# Mutating a nanobody against a YdhG-like protein

The target, a YdhG-like domain-containing protein from the Terrabacteria group: MMAAPASVEEYLVALPERQRVALGMLRKTIKAAAPGVTEAISYGMPAFKLNGRFLVSYAAFRNHCSLFPASEAVREALGEELKPYFTGKGTIRFSADEPLPGALVKRIVQVRIEEIAARSRR

The starting nanobody: QVQLVESGGGLVQAGGSLRLSCAASGRFFYQYAMGWFRQAPGKEREFVAAINMDGGSTYYADSVKGRFTISRDNAKNTVYLQMNSLKPEDTAVYYCAARDPFYDDYSSTSAVDYWGQGTQVTVSS

Structure prediction before any mutation:
Amino acid sequence: MMAAPASVEEYLVALPERQRVALGMLRKTIKAAAPGVTEAISYGMPAFKLNGRFLVSYAAFRNHCSLFPASEAVREALGEELKPYFTGKGTIRFSADEPLPGALVKRIVQVRIEEIAARSRR
Amino acid sequence: QVQLVESGGGLVQAGGSLRLSCAASGRFFYQYAMGWFRQAPGKEREFVAAINMDGGSTYYADSVKGRFTISRDNAKNTVYLQMNSLKPEDTAVYYCAARDPFYDDYSSTSAVDYWGQGTQVTVSS
């Protein structure tokens, strides 16, 4: 019987090489775009939190990788640029062989930061 | 990777019950929604039931609602299908499936990353 990964490092090391490389690059890009972010495992998947609030999460599946959430704010801000990756349920789907462009990831993260900040002003 | 092994199939009389189990291995089990599909001879594989990652939401094909119950025990890496009031029409090979939880169509085989080997259920009249 196997437990869920205890850390993001443990999750990534268990992946096939192509997915490990792709998600490792994604992880680095998110960290660079969101100074002060912390990492955890949620539902067995890597998650980033900012100021105690959920920022983004990502995972590898057999034939693709996913980044989430594609919140309404994210979809509105990115529009057509996001459309090739959006699956209709608030996730952004990509292949390990065709990773999300870093600039797109940075914009997604920035929109999420602004979303979190707007909620905190209540 | 996830490996799935079904058990609990067999021969049962109409009106009877069976409980199927699906033992999962691999540390990625927790990120998957799980489901059961079935395939009768000469037919396409069809959706039976699905359950989300934490067991909070369940979904059933109309033909099994009220008779079948899906559940999961994440501490044991196991998914169950309790089948009550069995009918000859339930005769099929039953497959456990690990599926992308973010795919909208729970009945789609396209969302399934891993299949079990199947277990035969035969319901005699």
């Amino acid at each position: 019987m196997m437990a869920a990964p205890a850390s993001v490092e443990e999750y990534l090391v268990a992946l096939p090489e192509r997915q490990r490389v792709a998600l490792g690059m994604l992880r680095k890009t998110i960290k660079a775009a969101a100074p002060g972010v912390t990492e955890a495992i949620s539902y067995g998947m890597p998650a980033f939190k900012l100021n105690g609030r959920f920022l983004v999460s990502y995972a590898a599946f057999r034939n693709h990788c996913s980044l989430f959430p594609a919140s309404e704010a994210v979809r509105e801000a990115l529009g057509e640029e996001l459309k090739p990756y959006f699956t209709g349920k608030g996730t952004i789907r990509f292949s390990a062989d065709e990773p999300l462009p870093g600039a797109l990831v940075k914009r997604i993260v920035q929109v999420r930061i602004e979303e979190i900040a707007a909620r905190s002003r209540r | 990777q996830v490996q799935l092994v079904e058990s609990g199939g067999g021969l049962v009389q109409a009106g009877g019950s069976l409980r199927l189990s699906c033992a999962a291995s691999g540390r990625f089990f927790y990120q998957y929604a799980m489901g059961w599909f079935r395939q009768a001879p000469g037919k396409e594989r069809e959706f039976v039931a699905a359950i989300n990652m934490d067991g909070g939401s369940t979904y059933y094909a109309d033909s099994v609602k009220g008779r079948f119950t899906i559940s999961r025990d994440n501490a044991k890496n196991t998914v169950y299908l309790q089948m009550n009031s069995l009918k000859p029409e339930d005769t099929a090979v039953y497959y456990c499936a690990a599926r992308d939880p973010f795919y909208d169509d729970y009945s789609s085989t396209s969302a399934v990353d891993y299949w079990g080997q199947g277990t035969q259920v035969t319901v005699s009249s």

The nanobody's CDR1 loop meets the target's N-terminal segment and the helix bearing Glu10, Tyr11 and Ala14. CDR2 touches target Tyr43, while CDR3 covers strands and loops around target Phe61, Arg62, Phe68 and Lys89. Residues are numbered sequentially along each chain, not by an antibody scheme.

Every structure and binding outcome here comes from computation, not measurement. Mutations are always in the nanobody, and each mutant is compared with the parent sequence, the best design up to that point.

## Q31V

Gln31 in CDR1 hydrogen-bonds to target Tyr11 and the Ala60 backbone, and rests against Met45 and Phe61. Grafting Q31V onto the parent sequence greatly loosens its predicted grip. The mutant has no reliable binding pose, probably because valine is too short and nonpolar to replace the amide's bonds.

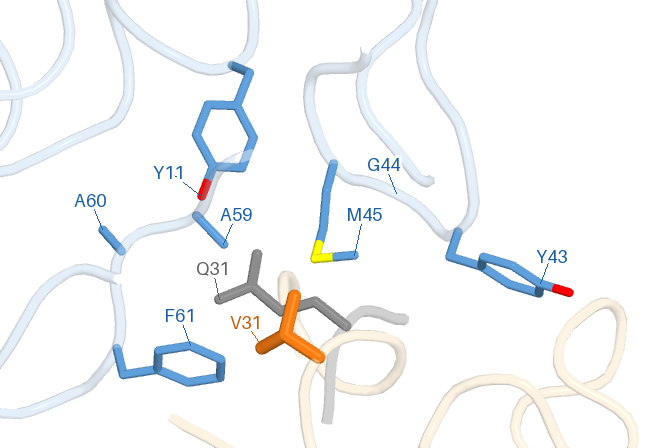
Q31V near target Tyr11, Met45, Ala60 and Phe61, with the old side chain gray, the new one orange and target residues blue. Dashes in these pictures mark polar contacts in a single prediction; a bond that most other predictions lack is treated as absent in the text.

## F28Y and Y103Q

Phe28 in CDR1 lies against target Tyr11, Ala14 and Leu15, while Tyr103 in CDR3 only grazes target Arg93. Together, F28Y and Y103Q push predicted binding upward, and both are kept. Tyr28 retains the ring's contacts and adds hydrogen bonds to the backbone of target Tyr11 and Leu15. The Gln103 backbone bonds to target Lys89. Either mutation could explain the gain.

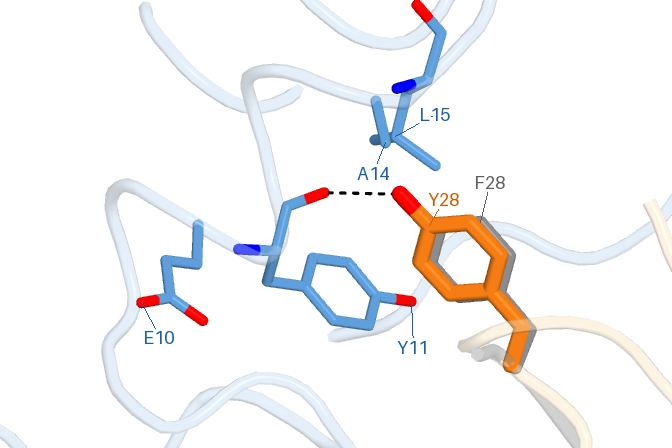
F28Y beside target Tyr11, Ala14 and Leu15.

## Y30D and Q31G

Tyr30 in CDR1 covers target Ala3 and Ala4, and Gln31 still bridges target Tyr11 and Ala60. The Y30D/Q31G mutant shows a large loss of predicted affinity. It cannot be placed with confidence. Losing Gln31 may suffice, as Q31V suggests, so the effect of Y30D remains unknown.

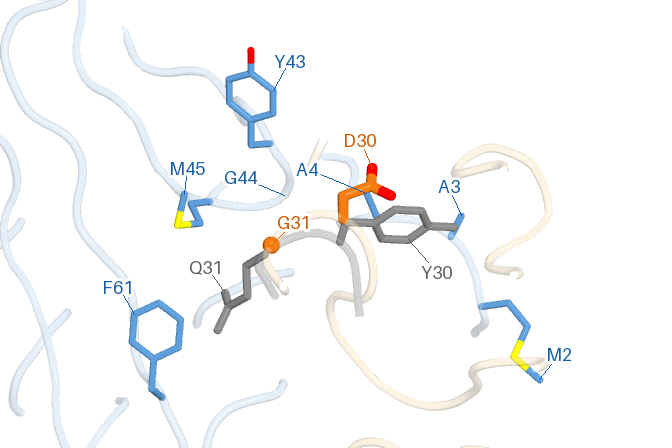
Y30D and Q31G near target Ala3, Ala4, Met45 and Phe61.

## Q103G

Gln103 hydrogen-bonds to target Lys89 through its backbone. One would expect the Q103G mutant to bind far more weakly than the parent sequence. No dependable pose emerges. Glycine could make the same backbone bond, so contacts do not explain this; its flexibility may unsettle CDR3.

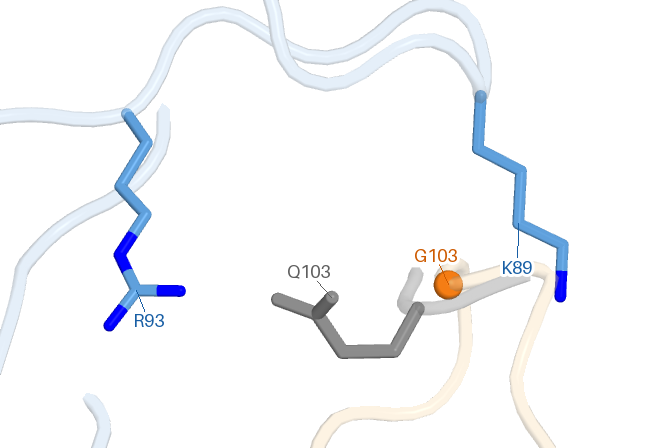
Q103G laid onto the parent's pose, near target Lys89 and Arg93.

## Y28M and A111E

Tyr28 sits against the target's helix, bonding to the Tyr11 and Leu15 backbone, whereas Ala111 in CDR3 has no lasting contact. Prediction places Y28M/A111E above the parent sequence, which it replaces. Met28 touches only target Tyr11, and Glu111 forms a salt bridge with target Arg93. The charge pair is a plausible cause, though neither mutation is tested alone. Tyr28's hydrogen bonds appear dispensable.

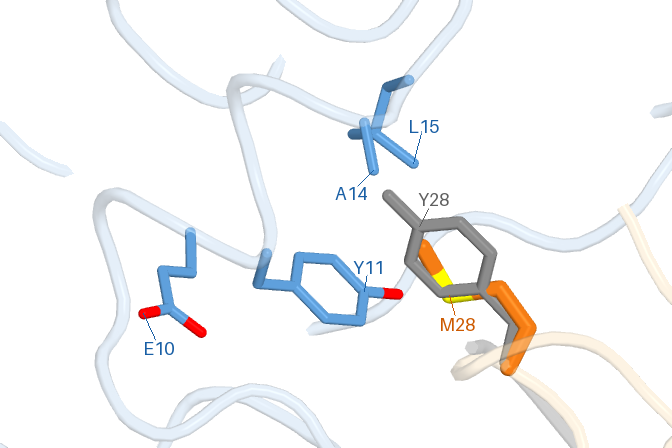
Y28M beside target Tyr11, Ala14 and Leu15.

## Y32R

Tyr32 in CDR1 leans on target Phe61. The prediction is that Y32R weakens binding severely. The model finds no convincing pose. Arginine removes an aromatic partner for Phe61 and brings positive charge near target Arg62, either of which could hurt.

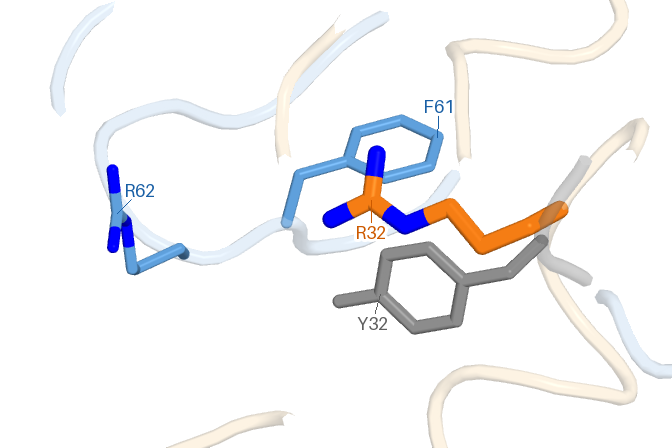
Y32R near target Phe61 and Arg62.

## R27Y and D113N

Arg27 in CDR1 forms a salt bridge with target Glu10 and touches Met2 and Pro5. Asp113 in CDR3 lies against target Arg62, with hydrogen bonds involving each residue's backbone. Introducing R27Y and D113N greatly loosens the modelled grip. The pose becomes uncertain. Each mutation removes a charge complementary to its target neighbour, and their effects cannot be separated.

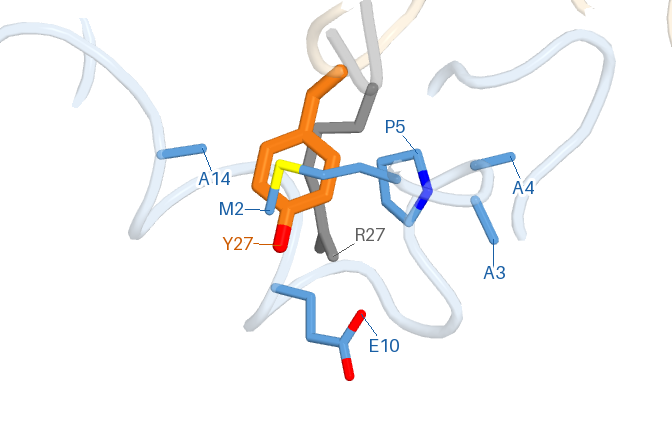
R27Y laid onto the parent's pose, near target Met2, Pro5 and Glu10.

## D100R

Asp100 in CDR3 touches target Phe61, hydrogen-bonds to His64 and forms a salt bridge with Arg93. D100R pushes predicted binding sharply downward. No trustworthy complex results, probably because a long, positive side chain crowds the site and repels Arg93.

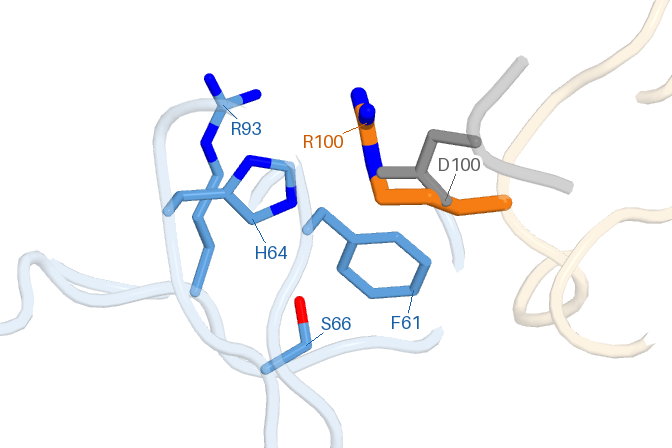
D100R among target Phe61, His64, Ser66 and Arg93.

## D54Y and Q103D

Asp54 in CDR2 hydrogen-bonds to target Tyr43, and Gln103 now only brushes target Thr87, Lys89 and Arg93. For D54Y with Q103D, the result is a loss of predicted affinity. Tyr54 touches Tyr43 without the hydrogen bond, while Asp103 gains a salt bridge to Arg93. Nanobody Pro101 loses a backbone bond to target Lys89, and nanobody Phe102 leaves target Phe61. These losses may outweigh the new bridge.

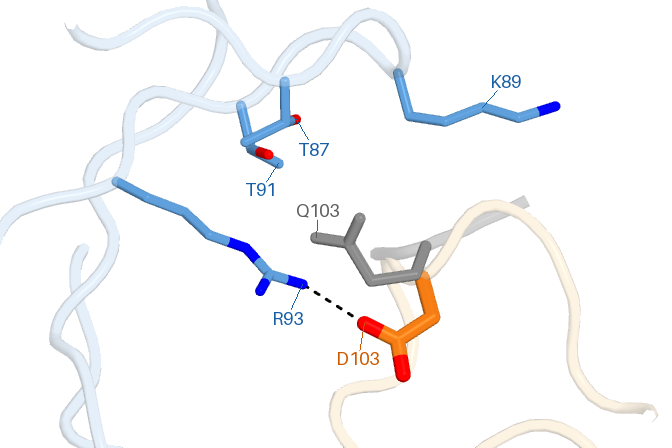
Q103D near target Thr87, Lys89 and Arg93.

## F102L and E111F

Phe102 in CDR3 nestles among target Met45, Phe61, Phe68 and Thr91, and Glu111 pairs with target Arg93. One would expect F102L/E111F to bind about as tightly as the parent sequence, which is retained. Leu102 keeps those neighbours except Met45, while Phe111 makes no stable contact. Leucine seems an adequate hydrophobic substitute and the Glu111 bridge seems optional, although opposing effects could be cancelling.

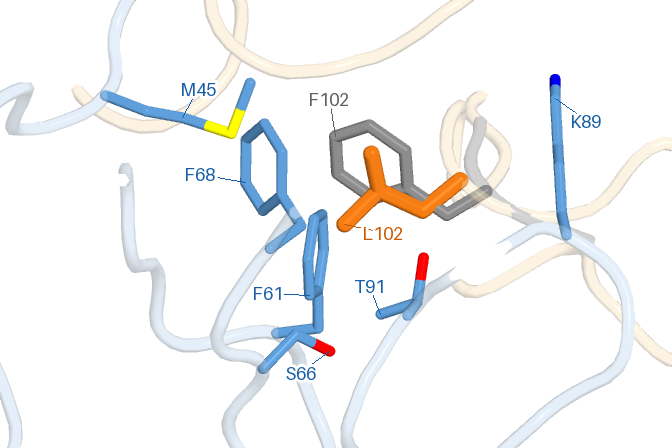
F102L among target Met45, Phe61, Phe68 and Thr91.

## D54I and D113L

Asp54 bonds to target Tyr43, and Asp113 to target Arg62. Modelling places D54I/D113L far below the parent sequence. Its position on the target is unresolved. Hydrophobic side chains cannot replace the polar interactions of a carboxylate, which may explain the loss, though either position could be responsible.

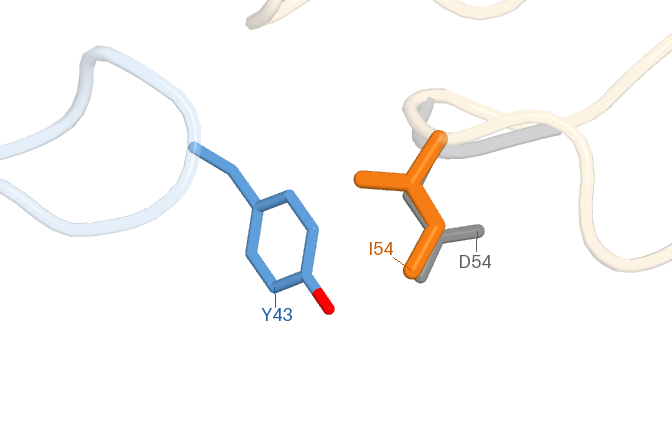
D54I laid onto the parent's pose, beside target Tyr43.

## F102E

Phe102 occupies the largely hydrophobic patch of target Met45, Phe61, Phe68 and Thr91. F102E is predicted to weaken binding greatly. Glu102 still touches Phe68 and hydrogen-bonds to Thr91, but loses Met45 and Phe61. Given the apparent tolerance for leucine, the likely problem is charge on a nonpolar surface.

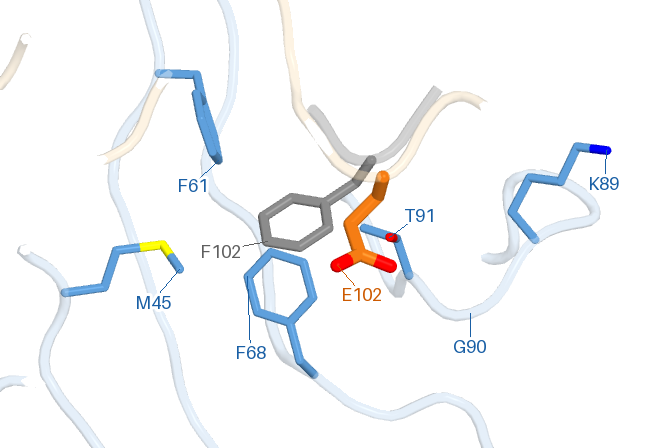
F102E near target Met45, Phe61, Phe68 and Thr91.

## Y114E

Tyr114 in CDR3 rests against target Arg62. Placing Y114E in the parent sequence markedly loosens its predicted grip. Glu114 does form a salt bridge with Arg62, but contacts shift elsewhere: nanobody Arg27 loses target Glu10 and Pro5, and nanobody Asp54 loses its bond to target Tyr43. An exposed charge pair may be poor compensation for the ring that steadies this arrangement.

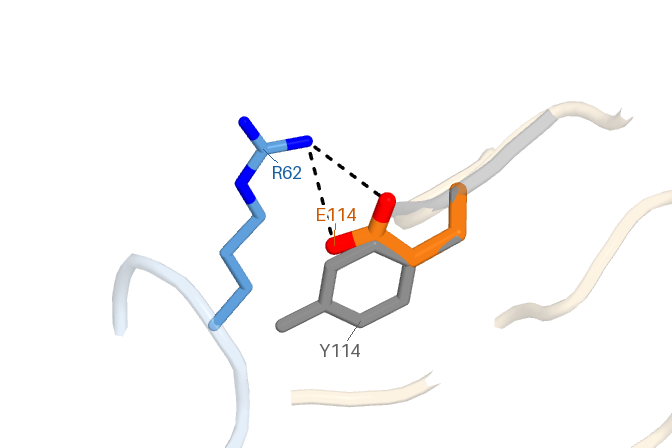
Y114E beside target Arg62, with the old binder laid onto the new pose.

## Y114W

The parent sequence still sets Tyr114 against target Arg62. Y114W pushes predicted binding upward and is carried forward. Trp114 keeps that contact, and its broader ring may offer arginine a better cation–π partner. Elsewhere, nanobody Tyr30 bonds to the target Met2 backbone and nanobody Gln103 to target Thr87, while Pro101 of the nanobody loses its bond to target Lys89.

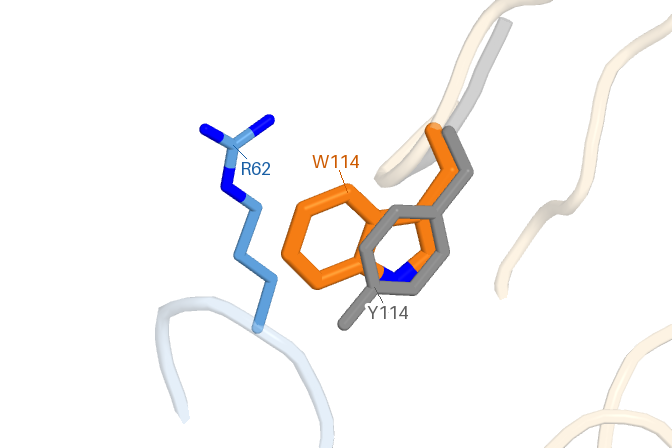
Y114W beside target Arg62.

## D100E

Asp100 touches target Phe61, bonds to His64 and pairs with Arg93. The D100E mutant shows a loss of predicted affinity. Glu100 preserves these interactions and adds a hydrogen bond to target Ser66. However, nanobody Phe102 loses target Phe61, and nanobody Gln103 loses its bond to target Thr87. The extra methylene probably displaces the loop.

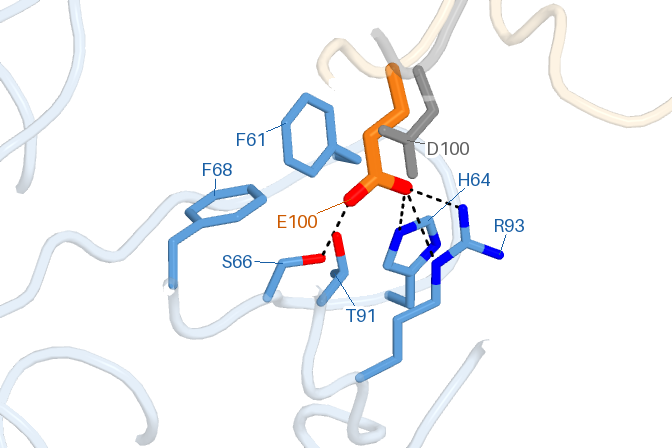
D100E among target Phe61, His64, Ser66 and Arg93.

## The resulting design

The best design carries F28M, Y103Q, A111E and Y114W. It is predicted to bind far better than the starting nanobody, with a confidently modelled interface.

Its sequence: QVQLVESGGGLVQAGGSLRLSCAASGRMFYQYAMGWFRQAPGKEREFVAAINMDGGSTYYADSVKGRFTISRDNAKNTVYLQMNSLKPEDTAVYYCAARDPFQDDYSSTSEVDWWGQGTQVTVSS

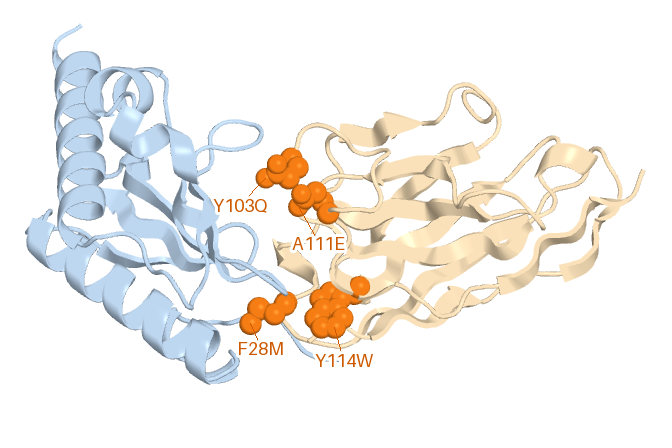
The final complex, with the target pale blue, the nanobody pale orange and side chains that differ from the start as orange spheres.

## What this target wants

The predictions favor a nanobody that surrounds target Phe61 with well-fitted side chains. Gln31 supplies an amide that reaches target Tyr11 and Ala60, Tyr32 an aromatic ring, and position 102 a hydrophobic group, phenylalanine or possibly leucine. Position 100 prefers aspartate, a short acid facing target His64 and Arg93. Against target Arg62, position 114 prefers a large aromatic ring, with tryptophan the best tried.

Arg27, Tyr30, Asp54 and Asp113 are sensible to retain, although the evidence comes only from double mutants. Positions 28 and 111 appear more permissive.

The predictions disfavor valine at 31, arginine at 32 or 100, glutamate at 100, 102 or 114, and glycine at 103. A new salt bridge or hydrogen bond is no guarantee of better predicted binding, especially when established contacts are lost elsewhere.